# Minibinder design against Cupin 2 conserved barrel domain-containing protein

The target is Cupin 2 conserved barrel domain-containing protein.

Target sequence: MAETYPIGTRKECERLVRDWGFKHVFTWADGSNAHYPPHSHGGVTTHLIRQGTLTITYPDDNAKLHNGEVKKETFGVGARLDVPAGKLHEVWIGDSGCEYVIGE

Starting binder sequence: GSKFSALELFRALKAQEPFLMIIVKRVLLEILREVGLLAEEQDSDADVEAALARADREGSAGVKRQLIRRNRKAMSASERRRFDRVVNQ

Computed backbone of the complex, before any changes:
Amino acid sequence: MAETYPIGTRKECERLVRDWGFKHVFTWADGSNAHYPPHSHGGVTTHLIRQGTLTITYPDDNAKLHNGEVKKETFGVGARLDVPAGKLHEVWIGDSGCEYVIGE
Amino acid sequence: GSKFSALELFRALKAQEPFLMIIVKRVLLEILREVGLLAEEQDSDADVEAALARADREGSAGVKRQLIRRNRKAMSASERRRFDRVVNQ
């Protein structure tokens, strides 16, 4: 079941992500339709969506679990998106951009 | 050094090494805020690109130098190798 968090000020959201246990926390805003091709990170990362939308897919899951079908999931305001360490993912930013707090 | 301007380096890293971009974004926000080219609430890609363009235009070589030095310090050996490959193009 997806959980949404109340979205207050940027600083309140950054504090919340720090309270979740992430060492490095900052806010970033991507412009309309920005695209991050498939990549991964060495550690777990989290994204708390403050404005707009972000869509993600996992190419290895698509190949292994979905018979090559691309499964996409879209996150909006108040959503927490965690990406496991080392997991390959591809991201698209929505038409209205996306502002999010990153924790790593 | 690098042959890229600070803005060109940011764009090259984004295009070629997206997995480094969480570190690059964090370090860059810190640098630009410290030198007064970015306000605390400015956190968009467009704001950052504008600040880097201004730093390059005004000959603020310290921004590019800090971008390279501080990113390398924040990276593992393998991350640093990939970072340096872009820097030295």

All structures and binding effects described here are computed predictions, not laboratory measurements.

## Helix 2 and the loop that follows it

Round 1 makes the edit L29->I in the binder's second helix. Our model suggests that it hinders recognition of the target compared with the starting design, which remains the baseline. Both side chains rest against target F26 and W28, but the surrounding contacts shift. Binder P18 loses target H39 and binder I22 loses target F26, while binder K25 gains a salt bridge to target D30 and binder D45 a hydrogen bond to target W28. Isoleucine branches closer to the backbone than leucine, which may nudge the helix into a poorer fit.

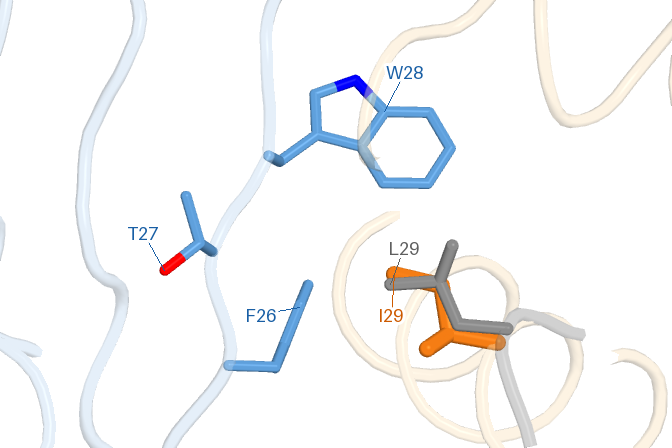
Binder edit L29->I, with the old side chain in gray, the new one in orange, and target F26, T27 and W28 in blue. In every panel, a dashed line is a polar contact in that particular model; a bond that most other predictions lack is treated as absent in the text.

Carrying I22->V in round 2, the binder is predicted to be about unchanged in binding, and the baseline stays. On helix 2, isoleucine reaches target F26, H41, T45, I102 and E104, whereas the shorter valine reaches only F26 and E104. A smaller hydrophobic side chain appears adequate here, so lost contacts do not always carry a cost.

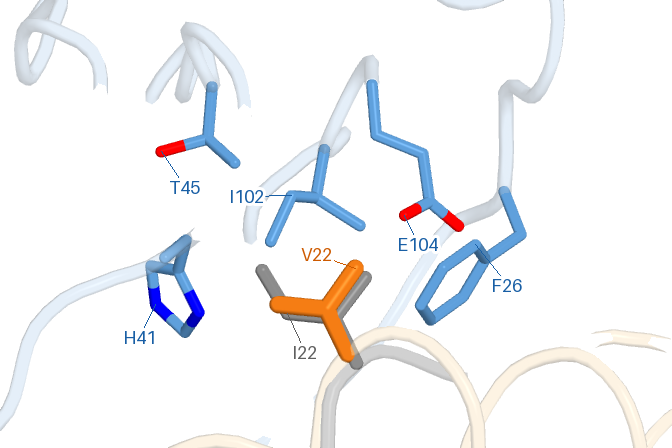
Binder edit I22->V beside target F26, H41, T45, I102 and E104.

Carrying R26->S/D43->E in round 3, the binder forms a modelled interaction far weaker than the baseline's, and the pair is dropped. In the baseline, binder R26 on helix 2 lies against target H24 and F26 and forms a salt bridge with target E104. Binder D43, in the loop, pairs with target R10, touches target T27 and shares a backbone hydrogen bond with target A29. The variant cannot be placed reliably on the target, so its contacts are unknown, and neither edit can be singled out.

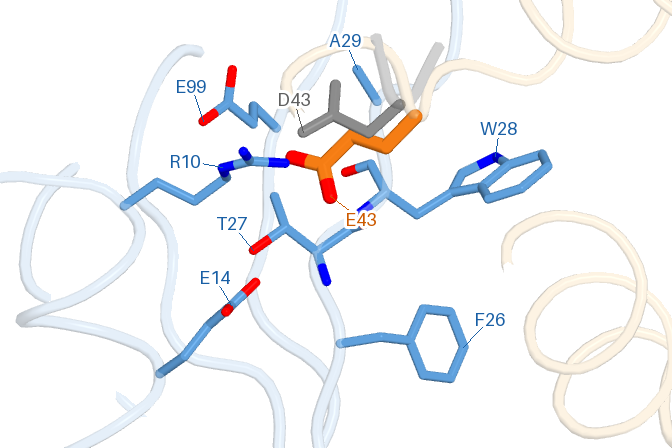
Binder edit D43->E, overlaid on the baseline's pose, near target R10, T27, A29 and E99.

## Around target W28

In round 4, the predicted effect of K3->H/L28->V is that binding gets stronger, and this variant becomes the baseline. Binder position 3, in a loop near the N-terminus, makes no lasting target contact with either side chain. On helix 2, binder L28 has none either, but V28 settles against target W28. Binder S44 meanwhile loosens its contact with target A29. Added hydrophobic packing on the tryptophan ring is a plausible cause of the gain, although the edits are not tested separately.

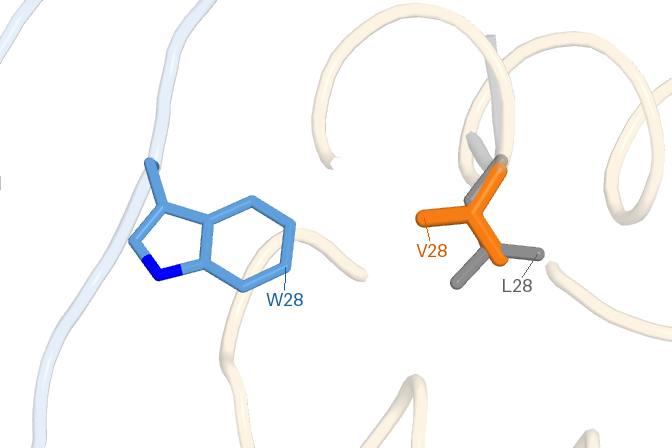
Binder edit L28->V next to target W28.

With V48->I in round 5, the binder is expected to bind much less tightly, so valine stays. Binder V48 sits on helix 3 and also touches target W28. Isoleucine adds just one carbon, yet the variant has no dependable bound structure. The space beside the ring may be too tight for it, though there are no new contacts to confirm this.

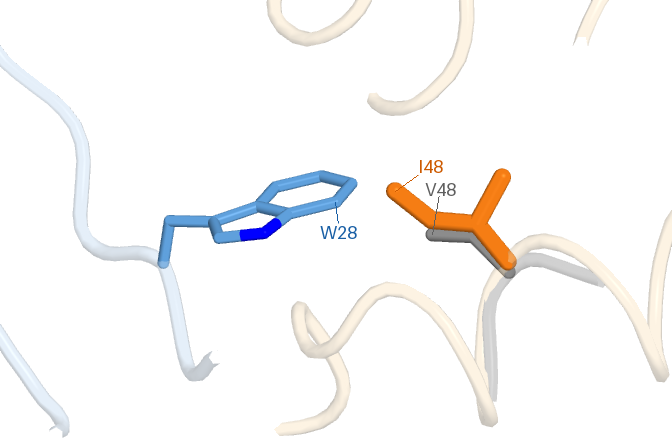
Binder edit V48->I, overlaid on the baseline's pose, with target W28.

Round 6 tests K25->E/V28->S, and predicted affinity falls sharply, leaving the baseline in place. Binder K25, on helix 2, lies along target F26, W28 and Y36 and hydrogen-bonds to target Y36 and Y100. Lysine suits this aromatic patch because its carbon chain can cover rings while its amine donates hydrogen bonds. Glutamate reverses the charge, and serine replaces the valine on target W28 with a small polar group. Either could matter, but the variant's position on the target is too uncertain to tell.

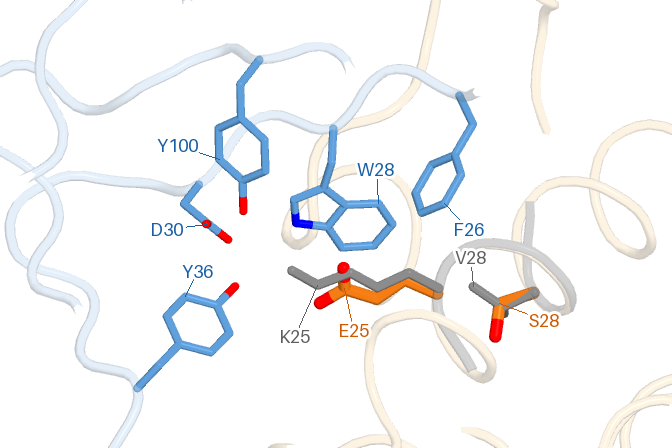
Binder edits K25->E/V28->S, overlaid on the baseline's pose, among target F26, W28, D30, Y36 and Y100.

Round 7 makes the single edit K25->S, which our model suggests hinders recognition of the target. Serine still touches target F26 and W28, but it loses the packing against Y36 and the hydrogen bonds to Y36 and Y100. It is probably too short to reach these tyrosines, and the baseline keeps its lysine.

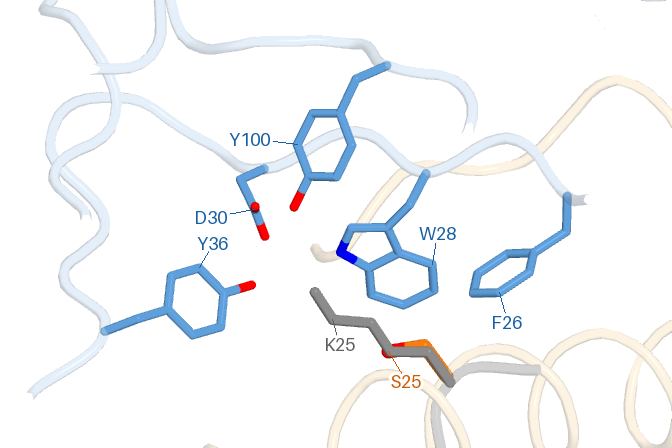
Binder edit K25->S with target F26, W28, D30, Y36 and Y100.

Carrying F10->K/D45->L in round 8, the binder is predicted to be severely impaired in binding relative to the baseline, and neither edit is kept. Binder F10 on helix 1 leans on target W28, whereas lysine there finds no stable partner. Binder D45 on helix 3 contacts the same ring and makes a backbone hydrogen bond with target A29, while leucine only grazes those residues. Both edits thin the contact around target W28, and their shares of the loss cannot be separated.

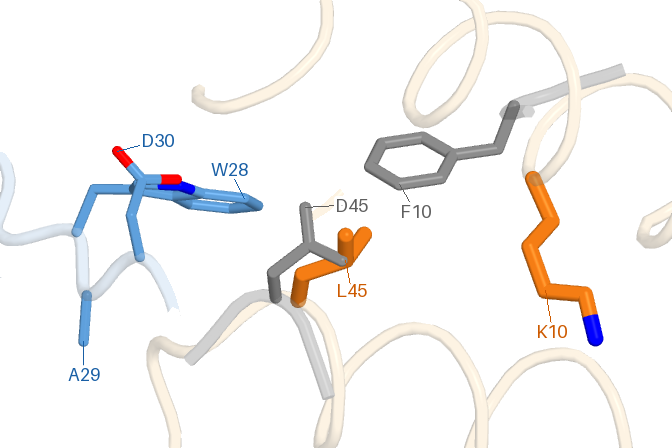
Binder edits F10->K/D45->L near target W28, A29 and D30.

Carrying K25->A/Q42->M in round 9, the binder forms a far weaker computed interaction than the baseline, which again stands. Like serine, alanine at binder position 25 keeps target F26 and W28 but gives up Y36 and Y100. In the binder's loop, Q42 only brushes target R10, and methionine has no persistent contact. Elsewhere, binder P18 loses target H39, binder I22 loses target T45, and binder D45 loses its backbone bond to target A29. This wider loosening may explain why the drop exceeds that of K25->S.

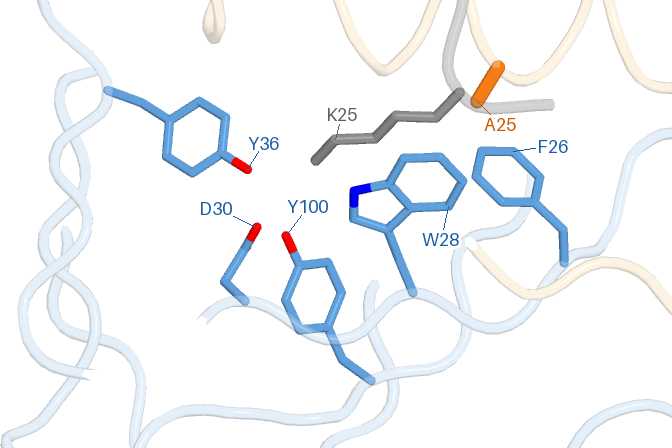
Binder edit K25->A with target F26, W28, D30, Y36 and Y100.

## The target's H41 loop and the patch at R10

In round 10, the predicted effect of F19->Y is that binding gets neither appreciably stronger nor weaker, so the edit is not carried forward. Either ring at this helix 2 position rests on target S40. The tyrosine variant also shows a backbone hydrogen bond to target H41, but phenylalanine makes that bond in the starting design too. The added hydroxyl seems to contribute little.

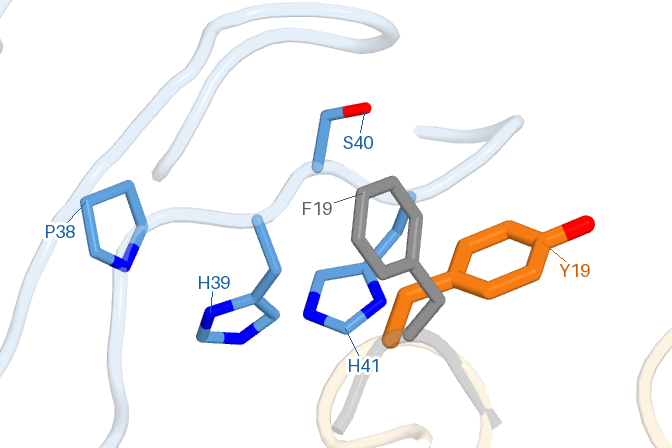
Binder edit F19->Y beside target P38, H39, S40 and H41.

With D43->V in round 11, the binder is expected to bind much more tightly, and it becomes the new baseline. Aspartate in this loop forms a salt bridge with target R10, but it also sits near the negative charge of target E99. Valine trades the salt bridge for nonpolar contact with R10, while keeping the contact with target T27 and the backbone bond to target A29. Relief of charge repulsion probably outweighs the lost ion pair. Valine also favors an extended backbone, which may help it pair with the target's strand.

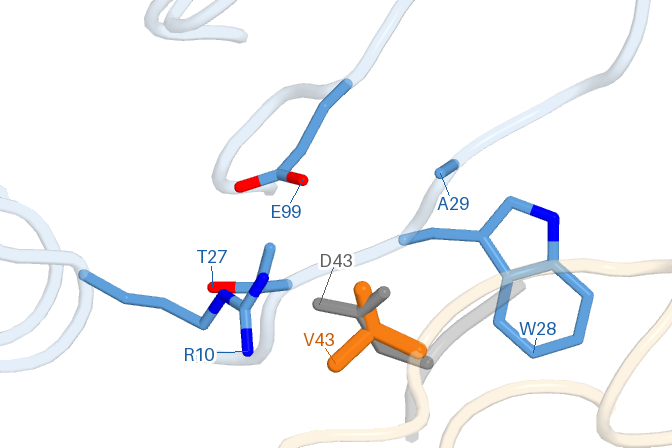
Binder edit D43->V among target R10, T27, W28, A29 and E99.

## The E104 patch and the strand around target A29

Round 12 tests I22->Q/R26->E, and predicted affinity goes down, so the baseline is retained. Glutamine at binder position 22 keeps target H41 and I102 but loses T45 and E104. Glutamate at binder position 26 still lies against target H24 and F26, and even gains a hydrogen bond to H24, but it cannot form the salt bridge with target E104. The charge reversal and the loss of a hydrophobic side chain could each contribute.

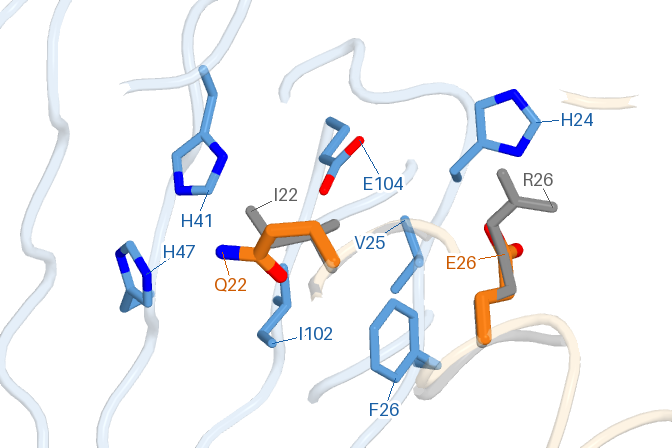
Binder edits I22->Q/R26->E near target H24, F26, H41, I102 and E104.

For round 13, our model suggests that R26->K/S44->F hinders recognition of the target, and the pair is set aside. Lysine preserves the positive charge and the contacts with target H24 and F26, yet the salt bridge to E104 disappears. Phenylalanine in the binder's loop covers target A29 and G31. Binder I22 also gains target F26, and binder D45 gains contact with target D30 and a hydrogen bond to the backbone of target G31. That the variant still fares worse suggests that arginine's longer reach and broad charged tip matter, although a cost from the phenylalanine cannot be excluded.

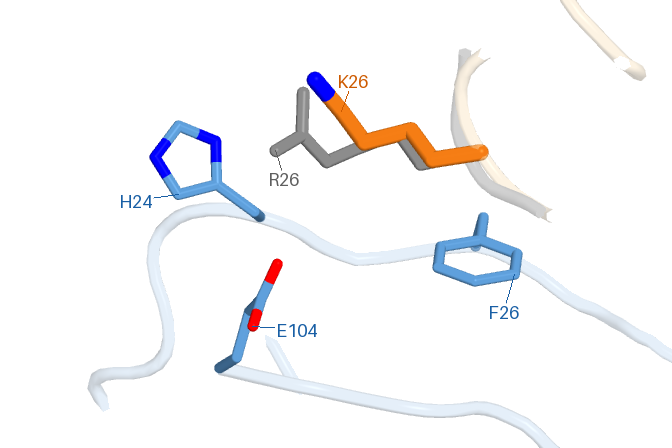
Binder edit R26->K with target H24, F26 and E104.

Carrying F19->G/D45->H in round 14, the binder is predicted to be improved in binding, and both edits join the baseline. Glycine gives up the contact that binder F19 makes with target H39 in the preceding baseline, but keeps the backbone hydrogen bond to target H41. Histidine retains the contact with target W28 and the backbone bond to A29, while removing a negative charge from beside target D30. In addition, binder K14 on helix 1 now touches target Y36 and hydrogen-bonds to the backbone of target H35, and binder I22 reaches target F26. Less repulsion, a closer fit without the bulky ring, or both may account for the gain.

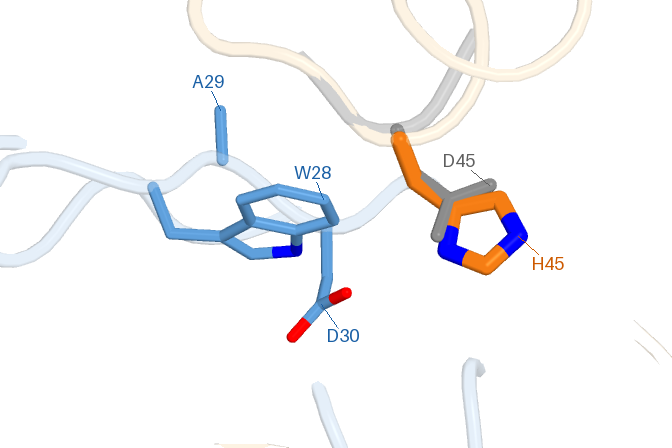
Binder edit D45->H beside target W28, A29 and D30.

Carrying R26->N/S44->I in round 15, the binder forms a weaker modelled interaction than the baseline, and the edits are dropped. Asparagine touches target F26 but loses H24 and the salt bridge to E104. Isoleucine at binder position 44 only skims target A29, as serine does. The contacts point to the missing arginine, although binder position 26 is never edited alone.

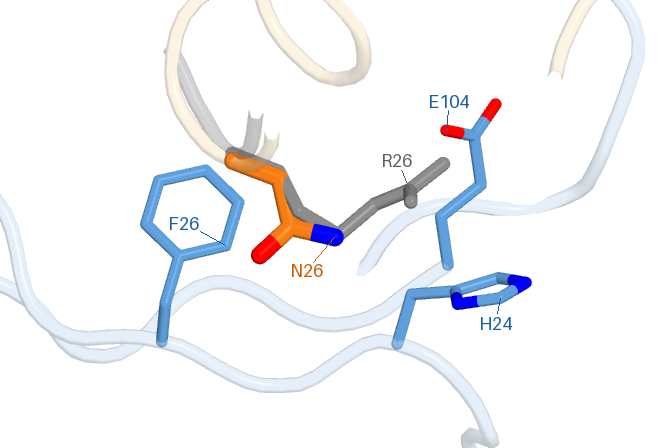
Binder edit R26->N with target H24, F26 and E104.

In round 16, the expected effect of A39->P/D47->E is that binding stays about the same, so the baseline is unchanged. Binder position 39 lies in the loop and position 47 in helix 3. Neither holds a contact with the target before or after the edits, which fits the neutral result.

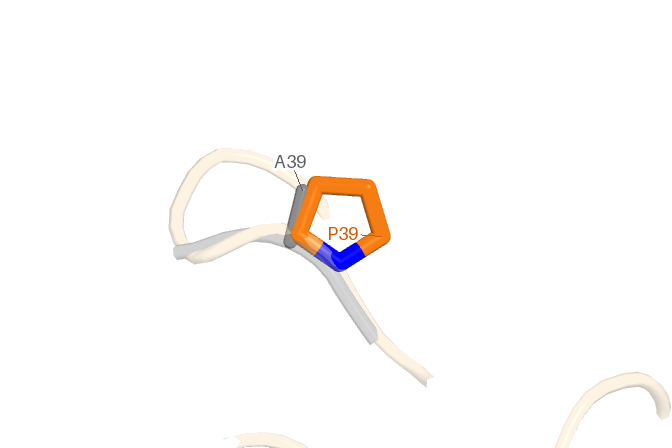
Binder edit A39->P, with no target residue close enough to be drawn.

## The whole interface

The best design overall is the round 14 variant, which carries K3->H/F19->G/L28->V/D43->V/D45->H. It is predicted to bind far better than the starting design, and its interface is modelled with confidence.

Final binder sequence: GSHFSALELFRALKAQEPGLMIIVKRVVLEILREVGLLAEEQVSHADVEAALARADREGSAGVKRQLIRRNRKAMSASERRRFDRVVNQ

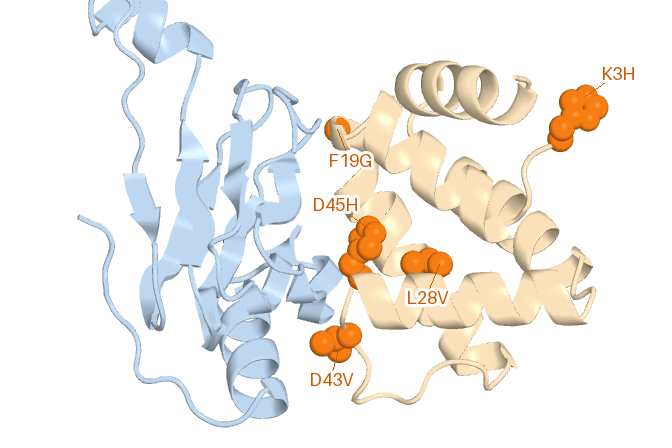
The whole final complex, with the target in pale blue, the binder in pale orange, and side chains that differ from the start as orange spheres.

The predictions favor a binder that surrounds target W28 with closely fitted hydrophobic side chains, here binder F10, V28, L29 and V48. Shape matters, since isoleucine is disfavored at position 29 and strongly so at 48. Along helix 2, they favor isoleucine or valine at 22, lysine at 25 to reach target Y36 and Y100, and probably arginine at 26 to pair with target E104. Short or acidic side chains at binder positions 25 and 26 are best avoided.

Binder positions 43 and 45 should keep their backbone hydrogen bonds to target A29, preferably without placing negative charge beside target E99 or D30. Valine at 43 has the clearest support, while histidine at 45 is supported only together with glycine at 19, a position that can hold target H41 through its backbone alone. Binder positions 39 and 47 make no lasting target contact and appear to tolerate change.